The target was the phosphopantetheine-binding protein from Kribbella flavida.

Target sequence: MEHLQQTWPDAFEETVRSLLPAYPAQQPLPPDASFRSVGLDSLGIMTLVMRLQQRFAVRFPPAVVAIANFETPAAAWRTVSAALDDNS

Starting antibody, heavy-chain then light-chain variable domain, each numbered sequentially from its own first residue: VH: QVQLVQSGGEVKKPGASVKVSCKASGYGASLRSASWVRQAPGQGLEWMGWIPLDISFIKYAQKVQGRVSMTIDTHTSTANMELRSLRSDDTAVYYCAKALITIDPSDSLVLKLVWGQGTTVTVSS VL: DVVMTQSPLSLPVTLGQPASISCRSSQSVVDSNGFTFLSWFQQRPGQSPRRLIYKLSNRSSGVPDRFSGSGSGTDFTLKISRVEAEDVGVYYCMQTFDYPRTFGGGTKVEIK

A model of the two together, with the target as the first chain:
Amino acid sequence: MEHLQQTWPDAFEETVRSLLPAYPAQQPLPPDASFRSVGLDSLGIMTLVMRLQQRFAVRFPPAVVAIANFETPAAAWRTVSAALDDNS
Amino acid sequence: QVQLVQSGGEVKKPGASVKVSCKASGYGASLRSASWVRQAPGQGLEWMGWIPLDISFIKYAQKVQGRVSMTIDTHTSTANMELRSLRSDDTAVYYCAKALITIDPSDSLVLKLVWGQGTTVTVSS
Amino acid sequence: DVVMTQSPLSLPVTLGQPASISCRSSQSVVDSNGFTFLSWFQQRPGQSPRRLIYKLSNRSSGVPDRFSGSGSGTDFTLKISRVEAEDVGVYYCMQTFDYPRTFGGGTKVEIK
Repeated sequence: MEHLQQTWPDAFEETVRSLLPAYPAQQPLPPDASFRSVGLDSLGIMTLVMRLQQRFAVRFPPAVVAIANFETPAAAWRTVSAALDDNS
Repeated sequence: QVQLVQSGGEVKKPGASVKVSCKASGYGASLRSASWVRQAPGQGLEWMGWIPLDISFIKYAQKVQGRVSMTIDTHTSTANMELRSLRSDDTAVYYCAKALITIDPSDSLVLKLVWGQGTTVTVSS
Repeated sequence: DVVMTQSPLSLPVTLGQPASISCRSSQSVVDSNGFTFLSWFQQRPGQSPRRLIYKLSNRSSGVPDRFSGSGSGTDFTLKISRVEAEDVGVYYCMQTFDYPRTFGGGTKVEIK
């Protein structure tokens, strides 16, 4: 795909990139690329979870906090979107 | 703009089941989660449950646990709620609702809560 | 279950005057980040509910600034600074902190 359609707000992108300081600022985040493949271990993914909860003022139930739900940018955004729906 | 359009009203006997459908329509409509809320005549609002498609965490209110099933058909953009073993106190208007999350031209997050028109279910002996 | 208790049940109001609706939760609805998971809804006669306020004090898009939410911990207030004829209806608080999500019993606002 020559051109990725961004489906998340800048606030989400900024939060993700804050944990990827070595990722080029001008390169788009691939929606389906594993965060683990860019160097986030389990602790880094848990930090992402906490920062997303704070940035979007959402609360994830413990059953939702699983690596599969936050493994890629697309999966993480879908999980935040579900929490925005559920928490409002 | 997105609308949630619900199936028509129904009259049921105690012990029967009812299925209420909720279809998302309009530009950009994609139904990947839904909440269900009911309102008995002259009474307040009661949350029944929430179904997310993208994460394995469906939640039902304890009061209807075991009698309710919620599904989403992504092909038709339709959420369904089935309530079994109906009782007279299940008489209510049933609403579906979902948040719409959009990014406007200024790249700001816009969160709008959209409700269906309601479906009246009457359970009478 | 988190029990949400509203008062008053019925609130006759005079056009142009302020109105205030109370809601109390049986436990805190504040998370470890300090966000309060408390919303206010309006239901006009014969209509579906509409969200007015989310996360304690944030007005939803299209909601007039005469509506405001405030509170702490377990005690919450919805205020209408100047009541208009279109404000007639039933108002509900709702917590989204814990499952099941629970509404207050409602406050019916009527014009005197």

Every structure and every verdict on binding below is a computed estimate of interface quality, and none of it has been tested at the bench.

The first mutant carried two light-chain mutations, F37H in CDR-L1 and F97E in CDR-L3. Together they were predicted to be severely damaging, and the starting antibody remained the best design so far. Originally, light-chain Phe37 lay against the target's Val58, Arg59 and Asn87, while light-chain Phe97 covered Arg59 and hydrogen-bonded to it through its own backbone. With both aromatics gone, the model could no longer place the antibody on the target with any confidence, so there were no new contacts to compare. The likely reason is the loss of two broad hydrophobic rings from one patch, although the pair does not show which loss mattered more.

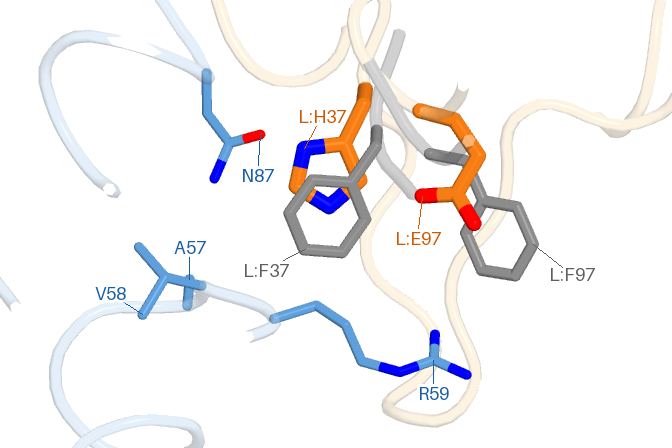
Light-chain F37H and F97E, with target residues Ala57, Val58, Arg59 and Asn87; the old side chains are gray, the new ones orange and the target blue. Only one of the repeated predictions is pictured each time, with dashes for its possible hydrogen bonds; the text follows the consensus of the predictions, so the two can differ.

The next mutant carried heavy-chain D107G, in CDR-H3. It scored above the starting antibody and became the best design so far. Heavy-chain Asp107 had sat against the target's Asp10, placing two negative charges close together. Gly107 has no side chain to offer, but its backbone formed a hydrogen bond with the backbone of Asp10, and heavy-chain Ile103 nearby gained contact with the target's Gln6. Relief of the repulsion between the two acids probably contributed to the gain.

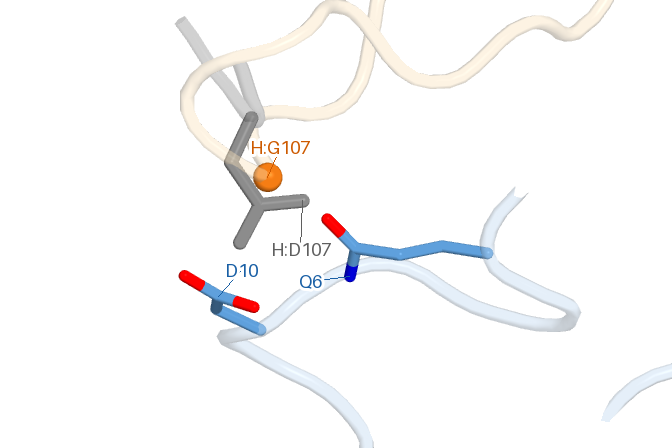
Heavy-chain D107G, with target residues Gln6 and Asp10.

Two CDR-H3 mutations followed in one mutant, heavy-chain I103W/G107Y. Its predicted affinity decreased, and the best design so far was kept. Ile103 had rested on the target's Gln6, Trp8 and Pro9; Trp103 kept Trp8 and Pro9, gave up Gln6 and reached Thr7 and Trp77. Tyr107 replaced the backbone pairing of Gly107 with a hydrogen bond to Asp10 and contact against it. Meanwhile, heavy-chain Leu109 lost its hold on Pro9. Two large aromatics may have been too bulky for this stretch of the loop, but the pair cannot show which one did the harm.

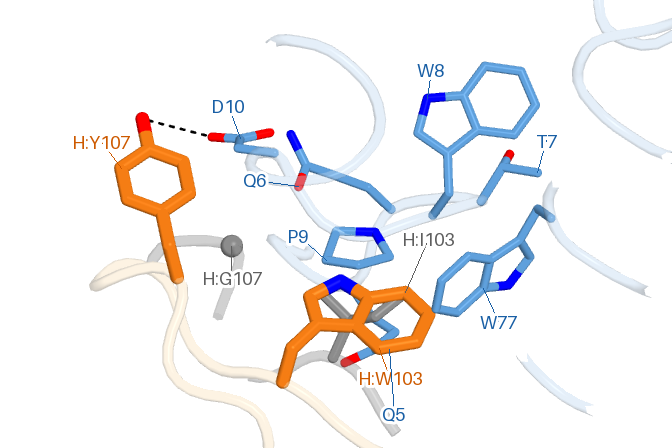
Heavy-chain I103W and G107Y, with target residues including Gln6, Trp8, Pro9, Asp10 and Trp77.

Heavy-chain I55V, in CDR-H2, was then combined with heavy-chain A99L, in CDR-H3. This mutant was predicted to stabilize the complex and became the best design so far. Position 55 had no steady contact with the target before or after. At position 99, the backbone hydrogen bond to the target's Asp85 survived, and the longer leucine added contact with Leu84. Around it, heavy-chain Leu109 moved from Leu84 to Trp77, heavy-chain Leu111 took up Leu84, and light-chain Arg101 settled against Asp86. The extra hydrophobic surface of Leu99 is a reasonable explanation, but I55V was never tried alone, so the credit stays shared.

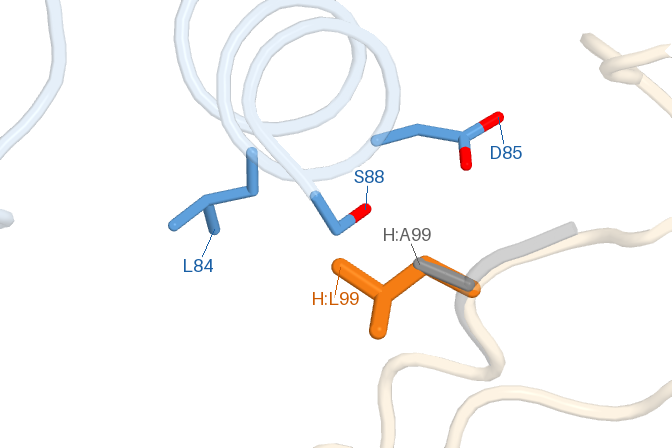
Heavy-chain A99L, with target residues Leu84, Asp85 and Ser88.

Heavy-chain S30N, in CDR-H1, came next. It was predicted to be tolerated, scoring level with the best design so far, which was retained. Neither Ser30 nor Asn30 made a steady contact with the target. Exchanging one small polar side chain for another, away from the interface, would be expected to change little.

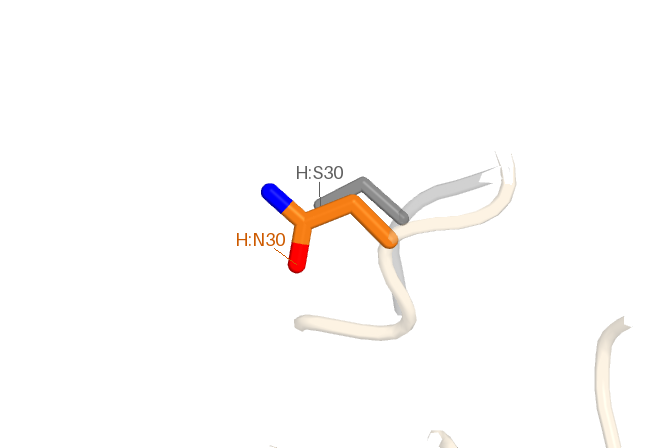
Heavy-chain S30N, with no target residue close enough to be drawn.

In CDR-H2, heavy-chain P52N was tested on its own. It was predicted to be advantageous and was carried forward as the best design so far. Pro52 had not touched the target steadily, and Asn52 did no more than graze Ala82. The larger changes were in its neighbors: heavy-chain Asp54 came to rest on Arg78, and heavy-chain Val55 gained Val64 and Thr79. In exchange, heavy-chain Leu111 let go of Leu84, and light-chain Arg101 lost some of its packing against Asp86. Replacing the rigid proline may have let the loop settle more closely on the target, which would make the benefit indirect.

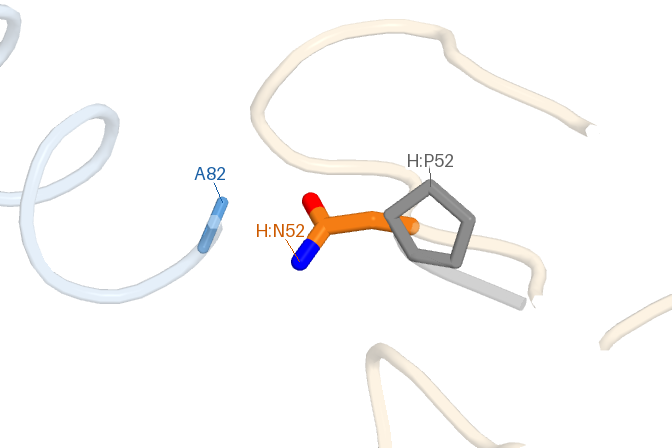
Heavy-chain P52N, with target residue Ala82.

Heavy-chain I101R placed a charged side chain in CDR-H3. The mutant scored below the best design so far, which stayed in place. Ile101 had nestled against the target's Ser81 and Leu84. Arg101 kept both neighbors and added a hydrogen bond to Ser81 and a salt bridge with Asp85, so its own list of contacts grew. Elsewhere, however, heavy-chain Trp50 lost its hydrogen bond to Asp85, and light-chain Tyr99 lost Pro61. A charged side chain probably suits the hydrophobic ground beside Leu84 less well than isoleucine does, and the new salt bridge did not make up for it.

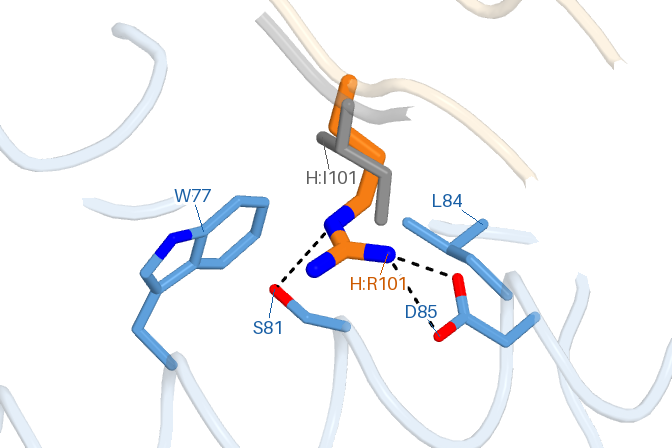
Heavy-chain I101R, with target residues Trp77, Ser81, Leu84 and Asp85.

Light-chain S39L, in CDR-L1, was predicted to be neutral, and the best design so far did not change. Ser39 had only brushed the target's Ser88, whereas Leu39 lay firmly against it. At the same time, light-chain Arg101 lost its hydrogen bond to the backbone of Asp86. Leucine has little to gain from a polar serine partner, which may be why the added contact brought no predicted benefit.

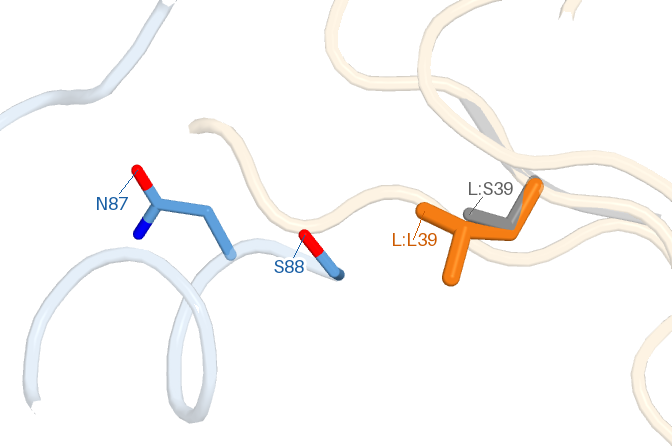
Light-chain S39L, with target residues Asn87 and Ser88.

The next mutant paired two CDR-H3 mutations, heavy-chain L99Y/L109E. Predicted affinity was essentially unchanged, and the best design so far was kept. Leu99 had contacted Leu84 and Asp85 and hydrogen-bonded to Asp85 through its backbone. Tyr99 gave up that bond and Leu84, but gained Ser88, including a hydrogen bond from its side chain to the Ser88 backbone. Leu109 had touched Pro9, Phe56 and Trp77; Glu109 kept the first two and lost Trp77. An acid among such hydrophobic neighbors would normally be expected to cost something, and the contacts do not show whether Tyr99 offset it.

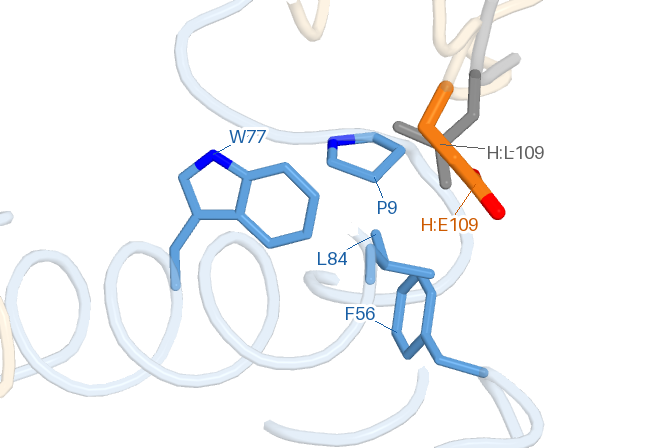
Heavy-chain L109E, with target residues Pro9, Phe56, Trp77 and Leu84.

Heavy-chain G107D restored the original aspartate in CDR-H3, now in the improved background. It scored level with the best design so far, which was retained. The backbone pairing of Gly107 with Asp10 disappeared. In its place, the Asp107 side chain hydrogen-bonded to the Asp10 backbone and touched Pro9 and Asp10, again bringing two negative charges close together. Heavy-chain Ile103 also lost Gln6. The new hydrogen bond may have balanced the repulsion. Whatever the cause, the advantage of glycine seen earlier did not reappear here, so it seems to depend on the rest of the design.

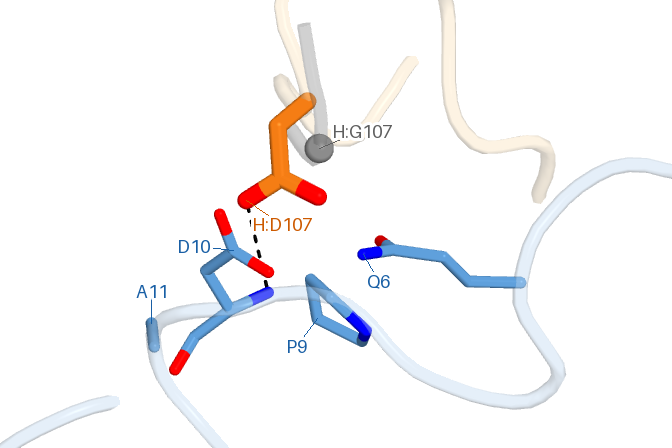
Heavy-chain G107D, with target residues Gln6, Pro9, Asp10 and Ala11.

Next door in CDR-H3, heavy-chain S106K was predicted to be tolerated, with no meaningful change in score. The best design so far stood. Ser106 had only skimmed the target's Asp10, and Lys106 did the same. A positive charge near an acid might be expected to help, but no salt bridge formed in the model, which fits the flat result.

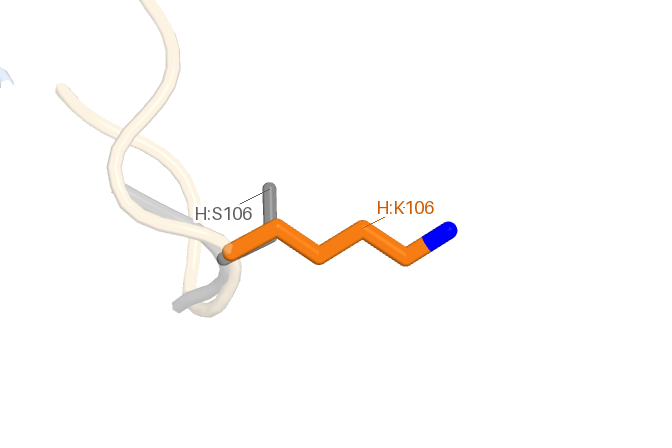
Heavy-chain S106K, with no target residue close enough to be drawn.

Heavy-chain D104F, also in CDR-H3, left predicted affinity about where it was, and the best design so far was not replaced. Both Asp104 and Phe104 made only marginal contact with the target's Gln6. Nearby, heavy-chain Ile103 gained Trp77 and heavy-chain Leu111 gained Leu84, yet neither contact raised the score. The new ring itself found no hydrophobic partner, which probably explains why so large a change in character mattered so little.

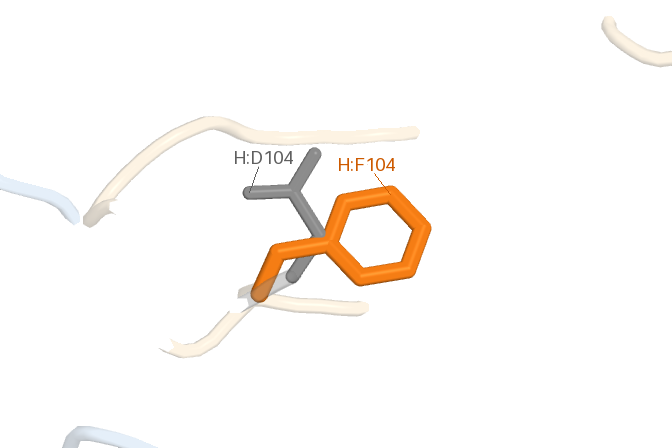
Heavy-chain D104F, with no target residue close enough to be drawn.

Heavy-chain S33L, in CDR-H1, was joined with heavy-chain L99N, in CDR-H3. The pair was predicted to be neutral, and the best design so far remained. Ser33 had hydrogen-bonded to the target's Asp85; Leu33 replaced that bond with contact against Ala82 and Asp85. Asn99 lost Leu84 but kept the backbone hydrogen bond to Asp85, and its side chain added hydrogen bonds to Asp85 and Ser88. Light-chain Arg51 and Tyr54 also gained Ser88, while heavy-chain Val55 lost Ala82. The two mutations in effect exchanged polar and hydrophobic roles around Asp85, which may be why the total held steady.

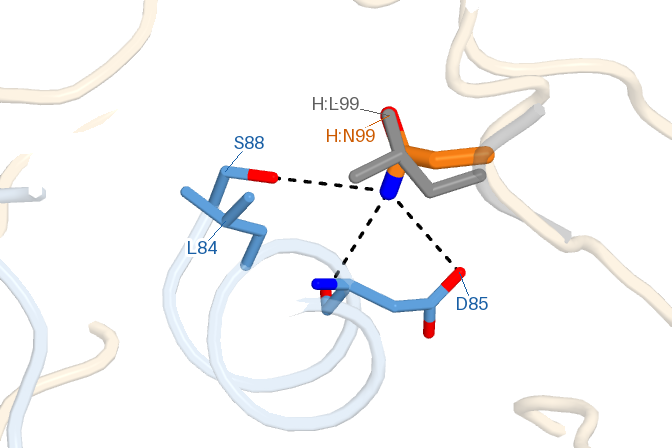
Heavy-chain L99N, with target residues Leu84, Asp85 and Ser88.

Light-chain R101S, in CDR-L3, was predicted to destabilize the complex, and the best design so far was kept. Arg101 had formed a salt bridge with the target's Asp86 and a hydrogen bond to its backbone. Ser101 made no steady contact at all. Serine is short and uncharged, so the loss of the charge pairing is the likeliest reason.

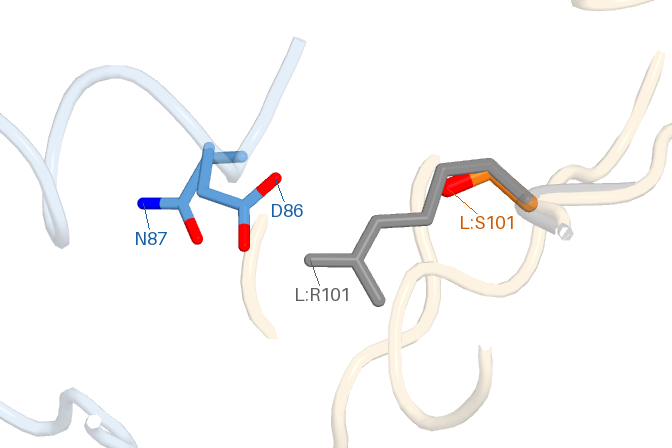
Light-chain R101S, with target residues Asp86 and Asn87.

Heavy-chain L109F, in CDR-H3, scored about the same as the best design so far, which was not displaced. Leu109 had been in contact with the target's Pro9, Phe56 and Trp77. Phe109 kept Pro9 and Phe56 but lost Trp77. One hydrophobic side chain had replaced another among hydrophobic neighbors, which fits the lack of change.

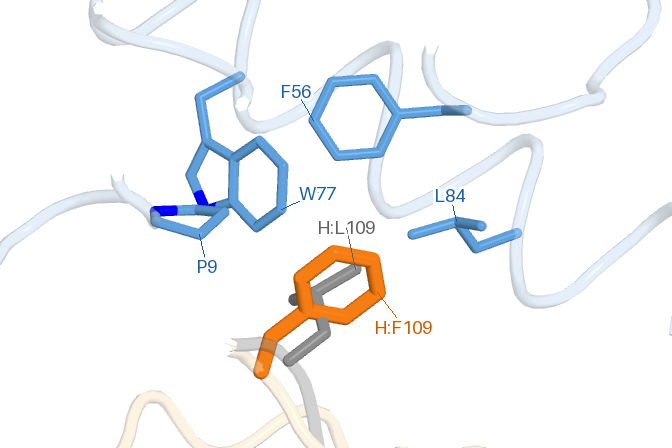
Heavy-chain L109F, with target residues Pro9, Phe56, Trp77 and Leu84.

Light-chain K55R, in CDR-L2, was predicted to be tolerated, with the best design so far again unchanged. The Lys55 side chain had hydrogen-bonded to the backbone of the target's Ala57. Arg55 lost that bond but lay against the same residue. Both side chains are long and positively charged, so a similar score is unsurprising.

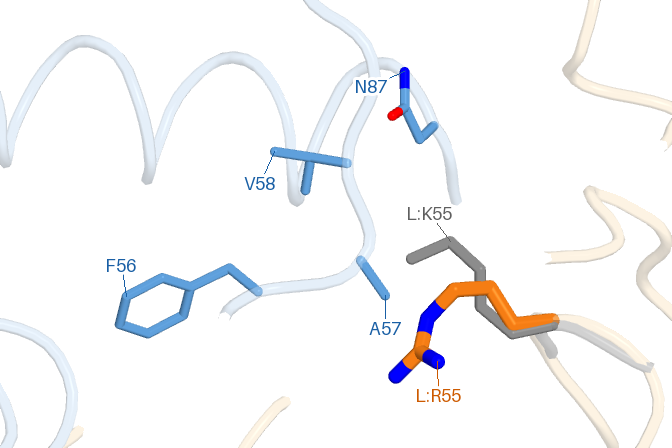
Light-chain K55R, with target residues Phe56, Ala57, Val58 and Asn87.

Light-chain F37E tested position 37 in CDR-L1 by itself. It was predicted to be damaging, and the best design so far stayed. Phe37 had covered the target's Ala57, Val58, Arg59 and Asn87; Glu37 kept only Asn87, through a hydrogen bond. Light-chain Thr96 lost its own hydrogen bond to the Asn87 backbone, while heavy-chain Leu99 picked up Ser88. A small charged group probably cannot replace the broad hydrophobic cover of the phenylalanine ring.

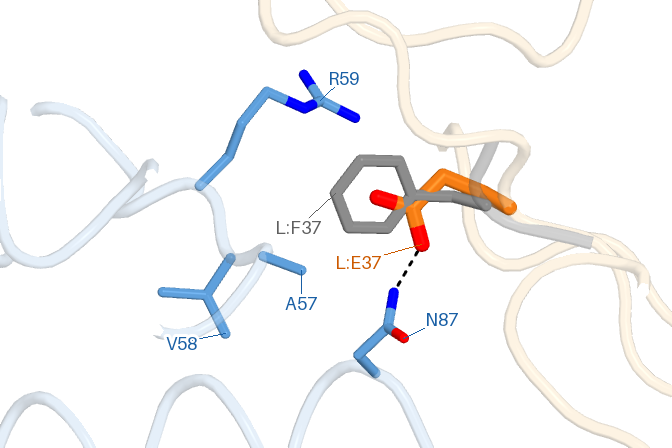
Light-chain F37E, with target residues Ala57, Val58, Arg59 and Asn87.

Another mutant joined two CDR-L3 mutations, light-chain F97K/Y99R. Its predicted affinity decreased, and the best design so far was retained. Phe97 had covered Arg59 and hydrogen-bonded to it through its backbone; Lys97 made no steady contact. Tyr99 had touched Pro61 and Asp86 and hydrogen-bonded to Asp86; Arg99 formed a salt bridge with Asp86 but lost Pro61. Light-chain Asp31, Asn33 and Phe37 also lost contacts, with Arg59, Gln54 and Val58 respectively. A few heavy-chain contacts appeared, including a hydrogen bond from Asn52 to Asp85, without rescuing the score. Lysine beside Arg59 sets like charges near each other, a plausible part of the problem, but the two mutations were not separated.

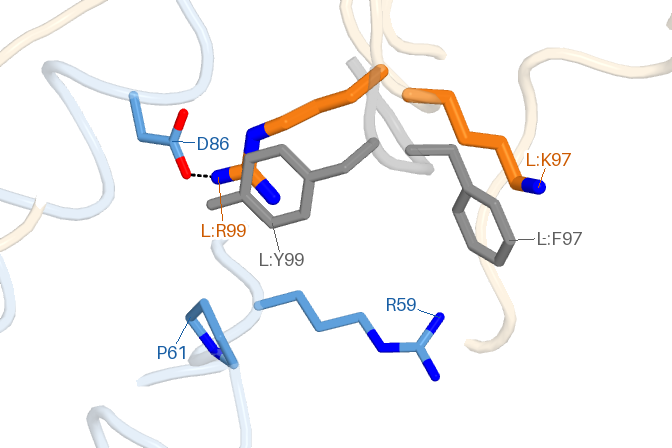
Light-chain F97K and Y99R, with target residues Arg59, Pro61 and Asp86.

The overall best design was therefore the starting antibody with heavy-chain P52N/I55V/A99L/D107G and an unchanged light-chain. It was predicted to score far above the start, with a confidently modelled interface.

Final design, heavy-chain then light-chain: VH: QVQLVQSGGEVKKPGASVKVSCKASGYGASLRSASWVRQAPGQGLEWMGWINLDVSFIKYAQKVQGRVSMTIDTHTSTANMELRSLRSDDTAVYYCAKLLITIDPSGSLVLKLVWGQGTTVTVSS VL: DVVMTQSPLSLPVTLGQPASISCRSSQSVVDSNGFTFLSWFQQRPGQSPRRLIYKLSNRSSGVPDRFSGSGSGTDFTLKISRVEAEDVGVYYCMQTFDYPRTFGGGTKVEIK

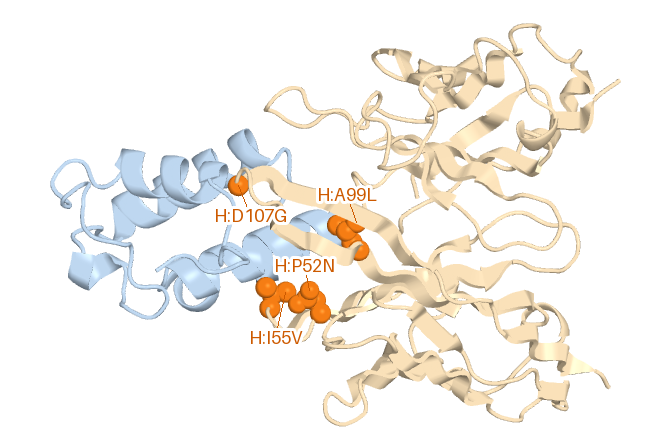
The whole final complex, with the target in pale blue, the binder in pale orange and the side chains that differ from the start as orange spheres.

Taken together, the predictions favor a binder that meets three features of this target. The first is the patch around Val58, Arg59 and Asn87, which calls for aromatic light-chain residues. Phe37 has the clearest support, since glutamate alone was damaging there. Phe97 probably matters too, though its replacements, both charged, were only tried alongside other mutations. The second is the acidic pair Asp85 and Asp86. Light-chain Arg101 should keep its positive charge for Asp86, and light-chain Tyr99 is best left alone, with the caveat that it was only changed together with Phe97. The third is the hydrophobic ground from Trp8 and Pro9 to Leu84, met by CDR-H3. Heavy-chain Ile101 should stay hydrophobic, because arginine lowered the score even with a new salt bridge. Ile103 is a sound choice, and tryptophan there is suspect but not isolated.

Other positions leave more room. Heavy-chain Asn52 was favored over proline. Val55 and Leu99 were favored as a pair, though tyrosine or asparagine at 99 was tolerated in combination. At 107, glycine is a safe choice and aspartate became acceptable in the later background, while tyrosine remains doubtful. Position 109 accepted phenylalanine, and even glutamate when paired with Tyr99. Light-chain position 55 accepted either lysine or arginine. Heavy-chain positions 30, 104 and 106 and light-chain position 39 had little predicted influence. Above all, the predictions warn against trading a well-placed hydrophobic or aromatic side chain for a charged one just to gain a single polar contact.